Client: The site I care about has a tryptophan on one of its strands, with other greasy side chains and several arginines around it. The target is a bacterial RelE/ParE family toxin from a type II toxin-antitoxin system.

Its sequence is: MLRASVSNSARRFVESREPKHRRQILNKILSLCQNPTPADSQPLKGTQLGERRATVGEYRIIYWVVQSEEEGLPDILYVGGIGKRNDDEVYRRFAR

My starting minibinder, 86 residues long, is: MREEIREALERTLEAIARAKSNEEKLQLIRDFAREFYAILKKYGATPAEKIRSGLYVLWRIGEDSGAEMEDIVEIFREASEEAARQ

Modelled complex:
Amino acid sequence: MLRASVSNSARRFVESREPKHRRQILNKILSLCQNPTPADSQPLKGTQLGERRATVGEYRIIYWVVQSEEEGLPDILYVGGIGKRNDDEVYRRFAR
Amino acid sequence: MREEIREALERTLEAIARAKSNEEKLQLIRDFAREFYAILKKYGATPAEKIRSGLYVLWRIGEDSGAEMEDIVEIFREASEEAARQ
């Protein structure tokens, strides 16, 4: 099970959502910590570093796995960005 | 290779801690990104090594620099494109 870490901008985005949507996004992040490659996740096109995208409701999560340097510690699920699926700005900043 | 990347990263994060503006932080990150890709080339890094090292340094800079991840990713993309043109 991976340990979650969230970028500052992604955290601000989640905190600005209505409570129901905040819970949906946070639950999805926890689900990704258990399985970072679910069926609804895809590699992010246009990058060479293996970033992935997943969806939850009207939102898109851009994330990747960082291998832990210390034995016995879990790998990290790092959420780099979150935005609405119909808003290309977040996707373009990461995928371009 | 791994040790050299970490030494460069630590120097950069120390300098960022002293930076007085976001613009100065971003320039330090640009300088590191260029050095990062130069190190990868120097050691003939495999695609898997590039991916693992890149995701690690993005995470560390995102955690420790105070810079926005969107800016960091764009900087690394530009550095990667620059390195590919060599």

How do they meet?

Consultant: Every structure and outcome I describe is computed, and none rests on a measurement. That tryptophan, Trp64, lies against binder Leu55 and Leu58 from helix 3 and Met69 from helix 4. Binder Trp59 covers target Val66, Ile76 and Tyr78, while acidic binder residues pair with target Arg12 and Arg93. Each mutant is compared with the parent sequence, meaning the best design so far.

Client: Tell me what R52Q+E68D does to affinity for the target.

Consultant: Lowers it sharply, by prediction. Binder Arg52 in helix 3 rests against target Gln67, and Glu68 in the binder's loop forms a salt bridge with target Arg12. The mutant cannot be placed reliably, so its contacts are unknown. A shorter aspartate might struggle to reach the arginine, but either edit could be responsible.

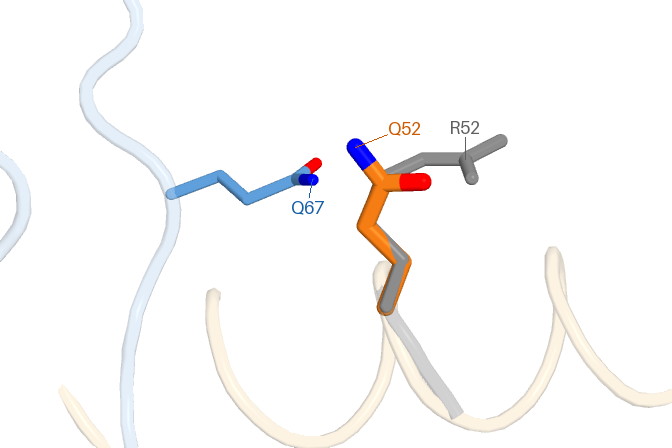
R52Q is overlaid on the parent's pose near target Gln67, with the old side chain gray, the new one orange and target residues blue. Only one of the repeated predictions is pictured each time, with dashes for its possible hydrogen bonds; the text goes by what most predictions agree on, which may be fewer bonds.

Client: What would you expect if L55Q+D64E+S80R were applied to the binder?

Consultant: Expect much stronger binding, probably. Binder Gln55 keeps leucine's contacts with target Leu49 and Trp64 and adds backbone-involving hydrogen bonds with both. In helix 4, Ser80 only grazes target Gln48, whereas the longer arginine lies against it and hydrogen-bonds to it. Binder position 64 makes no lasting contact either way, and binder Glu74 loses its salt bridge to target Arg93. The new hydrogen bonds plausibly help, though I cannot divide the credit. All three edits enter the parent sequence.

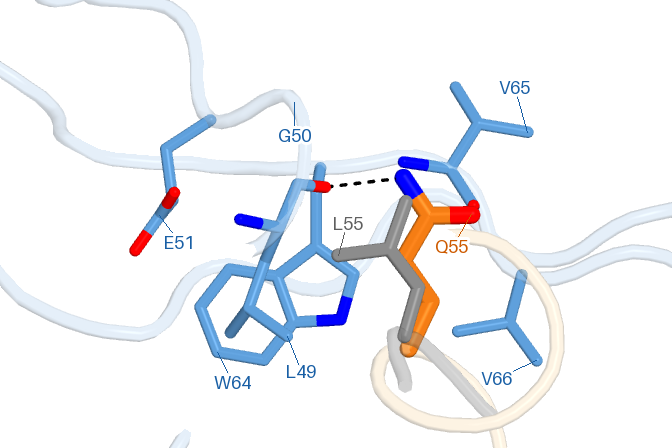
L55Q is shown among target Leu49, Gly50, Trp64 and Val65.

Client: Could you estimate whether N22H+W59F+R80S strengthens, weakens or preserves binding?

Consultant: Weakens, by this estimate. Phe59 touches the same target residues as tryptophan, but offers a smaller ring. Ser80 hydrogen-bonds to target Gln48 without arginine's packing, and binder Tyr56 leaves target Val66. Position 22 in helix 2 stays out of contact. Less buried surface may be the cost, although the Glu74 salt bridge returns.

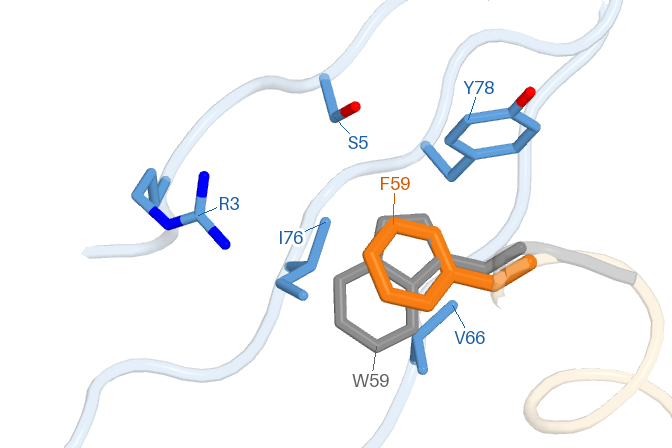
W59F is shown with target Val66, Ile76 and Tyr78.

Client: Would Q55V+W59S tighten or loosen the grip on the target?

Consultant: Loosen it greatly, as modelled, and no dependable bound arrangement emerges. Valine lacks the amide that glutamine offers the backbone of target Leu49, and serine is too small to cover the hydrophobic patch beneath binder Trp59. Either loss could matter.

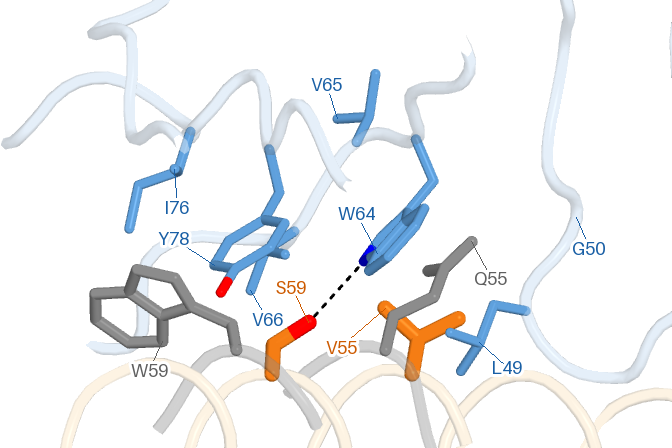
Q55V+W59S appears with target Leu49, Trp64, Val66, Ile76 and Tyr78.

Client: What does Q55Y alone do to affinity?

Consultant: Lowers predicted affinity a great deal. Tyrosine retains glutamine's packing and hydrogen bonds with target Leu49 and Trp64, while neighbouring binder Leu58 loses touch with Leu49. Those contacts hardly explain so large a drop. Perhaps the bulky ring disturbs how helix 3 sits.

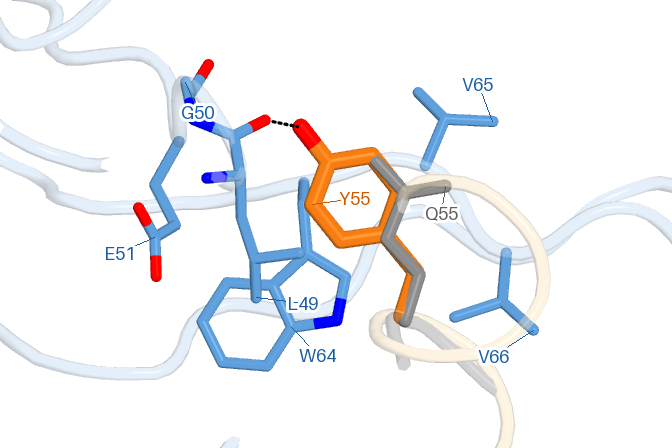
Q55Y is drawn beside target Leu49, Gly50 and Trp64.

Client: What would you expect from E70W?

Consultant: Expect much weaker binding, likely. Glu70 in binder helix 4 hydrogen-bonds to target Ser9 and leans on Arg93. Tryptophan keeps both and also reaches target Gly81, Val90 and Phe94. However, binder Met69 comes off target Phe94, and binder Tyr56 off target Val66. I infer that the added contacts cannot repay disturbed packing and the removal of a negative charge beside an arginine.

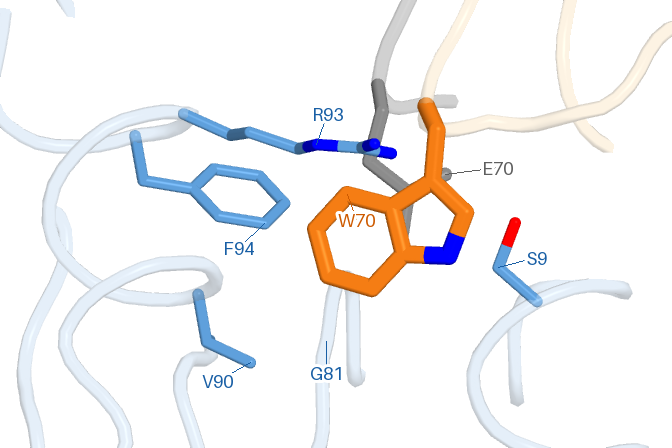
E70W is shown with target Ser9, Gly81, Val90, Arg93 and Phe94.

Client: Your best estimate, then: does Y37W+Q55K+W59F strengthen, weaken or preserve binding?

Consultant: Weakens it severely, by this estimate. Lys55 still lies along target Leu49 and Trp64, but glutamine's hydrogen bonds are gone. Phe59 keeps tryptophan's partners, and binder Tyr56 again leaves target Val66. In helix 2, Trp37 just brushes target Gln48, where tyrosine has no stable contact. The missing bonds and smaller ring are both suspects.

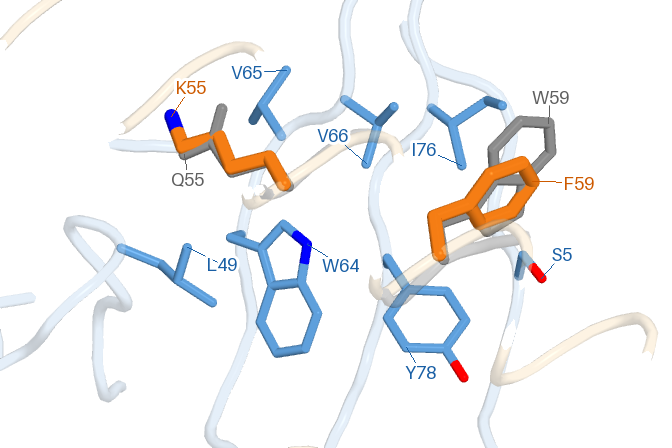
W59F and Q55K appear with target Leu49, Trp64, Val66, Ile76 and Tyr78.

Client: Would Y37S+E70Q+R77Q tighten or loosen the grip?

Consultant: Loosen it, the prediction says. Gln70 stays against target Arg93 but loses the hydrogen bond to Ser9. In helix 4, Gln77 keeps contact with target Arg96 while removing a close pairing of positive charges, which sounds helpful. Ser37 makes no steady contact, and binder Met69 loses target Trp64. Any relief from repulsion seems outweighed.

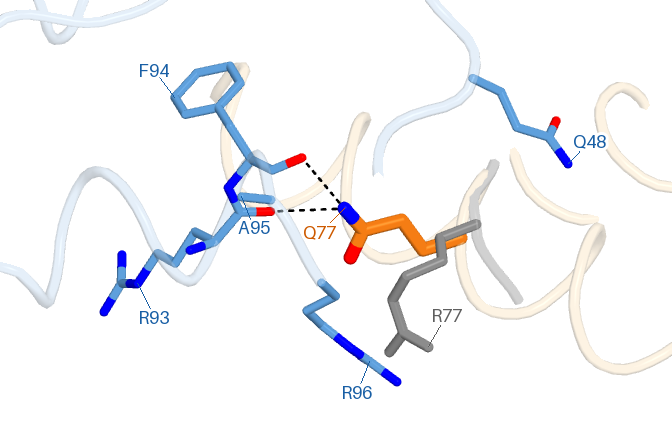
R77Q is shown near target Arg93, Phe94 and Arg96.

Client: Tell me what I16V+L58H does to affinity.

Consultant: Raises it, as computed, and both edits join the parent sequence. Binder Leu58 touches target Leu49 and Trp64, whereas histidine touches only Leu49. Position 16 in helix 1 remains off the interface. Elsewhere, binder Tyr37 gains a hydrogen bond to target Gln48, and binder Met69 loses target Gly80. A more polar residue may suit the neighbourhood of Gln48, but the contacts give no clear explanation, and neither edit is isolated.

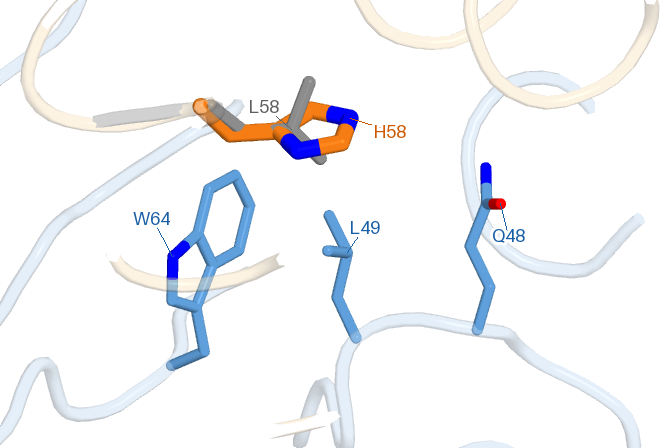
L58H is drawn with target Gln48, Leu49 and Trp64.

Client: What would you expect if N22Y were applied?

Consultant: Expect roughly unchanged binding. Neither asparagine nor tyrosine at this helix 2 position engages the target, so the ring presumably has nothing to add. The parent sequence keeps Asn22.

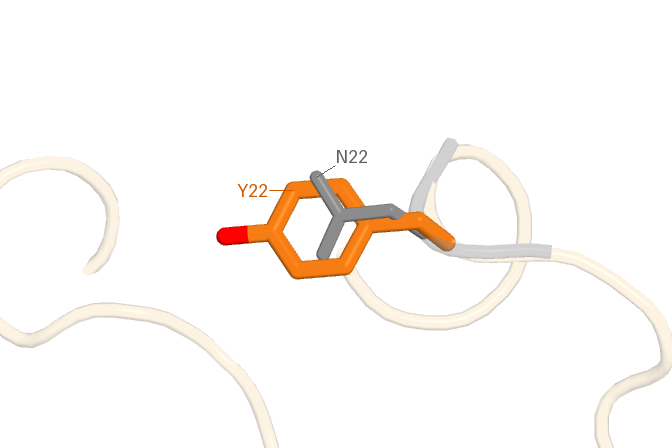
N22Y is shown with no target residue near enough to draw.

Client: Could you estimate whether E68F+F76L strengthens, weakens or preserves binding?

Consultant: Weakens, by this estimate. Phe68 rests against target Arg12 but cannot replace glutamate's salt bridge. In helix 4, Leu76 loses phenylalanine's faint contact with target Gln48. Other contacts shuffle: binder His58 picks up target Trp64 as Met69 leaves it, and binder Glu74 loses a salt bridge to target Arg96. Lost charge pairing is a reasonable explanation, though F76L may contribute.

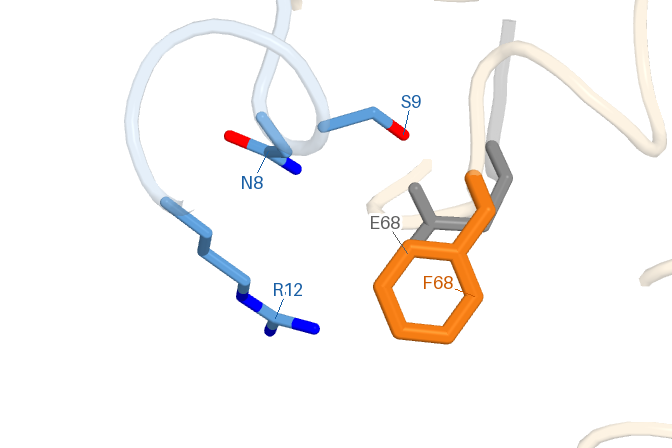
E68F appears beside target Asn8, Ser9 and Arg12.

Client: Would V73D tighten or loosen the grip?

Consultant: Loosen it, as modelled. Val73 in binder helix 4 sits against target Phe94. Aspartate trades that for a salt bridge with target Arg93, and binder Met69 loses both target Trp64 and Phe94. Hydrophobic packing appears to be worth more here than an extra charge pair.

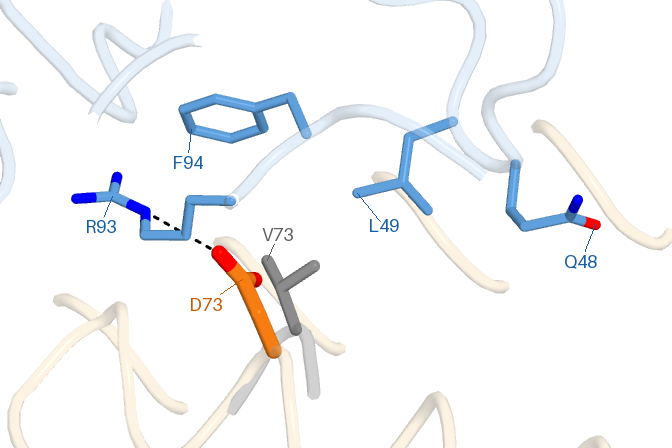
V73D is shown with target Gln48, Leu49, Arg93 and Phe94.

Client: What does E70V do to affinity?

Consultant: Lowers it, by prediction. Valine contacts target Arg93 and Phe94 but gives up the hydrogen bond to Ser9. Binder Asp71 gains a salt bridge with target Arg93, while binder Arg6 loses one with target Glu69. Since tryptophan keeps the Ser9 bond and also fares worse, glutamate's charge may matter beyond that bond.

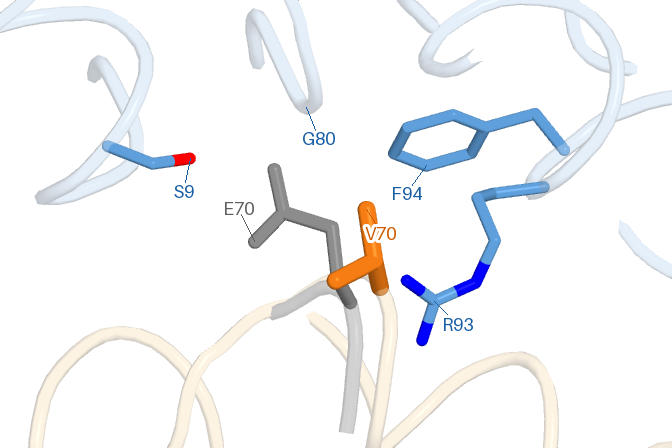
E70V is drawn with target Ser9, Gly80, Arg93 and Phe94.

Client: What would you expect from A48E?

Consultant: Expect stronger binding, probably. Neither alanine nor glutamate at this position in binder helix 3 holds a contact with the target, so the interface does not explain the gain. Helix stability or longer-range electrostatics are only guesses. The parent sequence takes on Glu48.

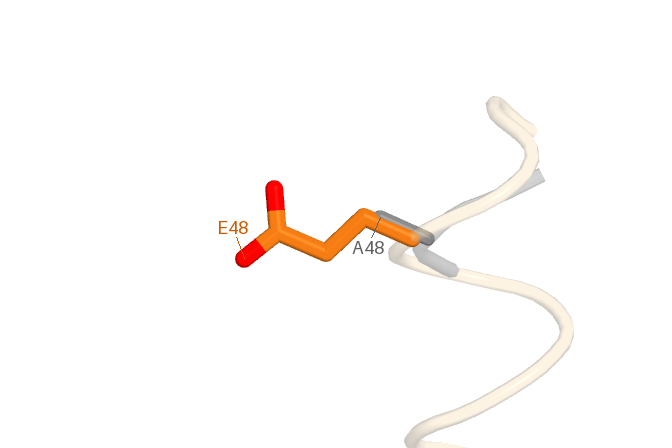
A48E is shown without target residues, none being close enough to draw.

Client: By your estimate, does Q55E+R80W strengthen, weaken or preserve binding?

Consultant: Weakens, by this estimate. Glu55 still lies against target Leu49 and Trp64, but its hydrogen bond moves from the backbone of Leu49 to that of Gly50. That fits the chemistry, as glutamine's amide can donate a hydrogen bond and a carboxylate only accepts. Trp80 touches target Gln48 without arginine's hydrogen bond. Either change could be costly, despite new salt bridges from binder Asp71 and Glu74 to target Arg93.

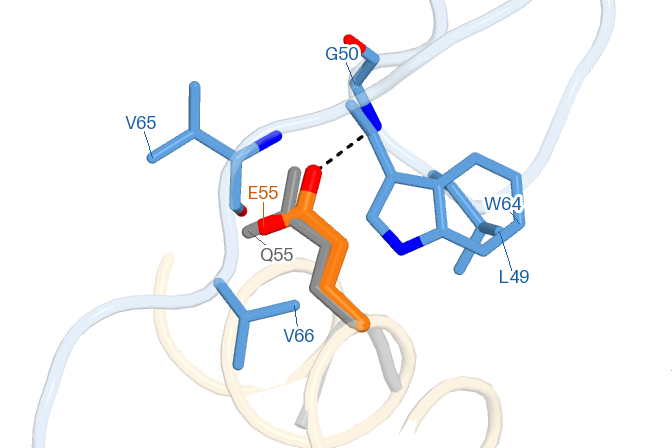
Q55E appears among target Leu49, Gly50, Trp64 and Val65.

Client: Would G62V+A67Y+R80K tighten or loosen the grip?

Consultant: Loosen it, by prediction. Lys80 keeps the positive charge but loses arginine's hold on target Gln48. Position 62 in helix 3 only skims target Tyr78 before and after, and loop position 67 stays out of contact. Nearby, binder Glu63, Glu68 and Met69 lose their links to target Ser5, Arg12 and Phe94 respectively, though some new hydrogen bonds form. Lysine's shorter reach or added bulk around the loop could be responsible.

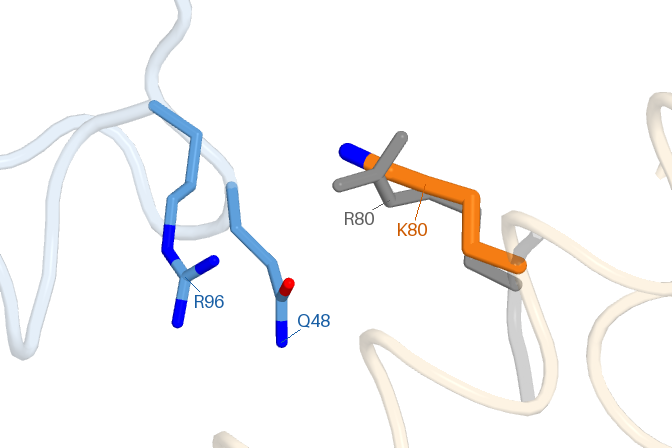
R80K is shown with target Gln48 and Arg96.

Client: Which design comes out best overall?

Consultant: The one carrying I16V+A48E+L55Q+L58H+D64E+S80R. It is predicted to bind far better than the starting design, and its interface is modelled with confidence.

Its sequence is: MREEIREALERTLEAVARAKSNEEKLQLIRDFAREFYAILKKYGATPEEKIRSGQYVHWRIGEESGAEMEDIVEIFREAREEAARQ

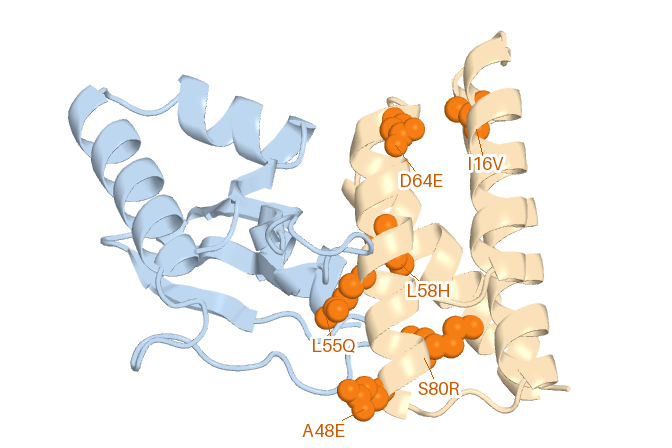
The whole final complex has the target in pale blue, the binder in pale orange and side chains that differ from the start as orange spheres.

Client: So what does this target want from a binder?

Consultant: The predictions favor a hydrophobic centre: binder Trp59 over target Val66, Ile76 and Tyr78, Met69 against target Trp64, Tyr78 and Phe94, and Val73 on target Phe94. Around it they favor polar side chains of suitable reach. Binder Gln55 combines packing with a hydrogen bond to the backbone of target Leu49, and Arg80 reaches target Gln48. Binder Glu68 pairs with target Arg12, while Glu70 meets target Ser9 and Arg93. Binder Glu48, and His58 together with Val16, are favored for less clear reasons.

They argue against tyrosine at binder position 55, hydrophobic replacements at 70 and aspartate at 73, each seen as a single edit. Shrinking Trp59 or replacing Glu68 or Arg80 also looks unfavorable, though that evidence comes only from combined edits. Above all, they discourage gaining a new contact or salt bridge at the expense of the central packing.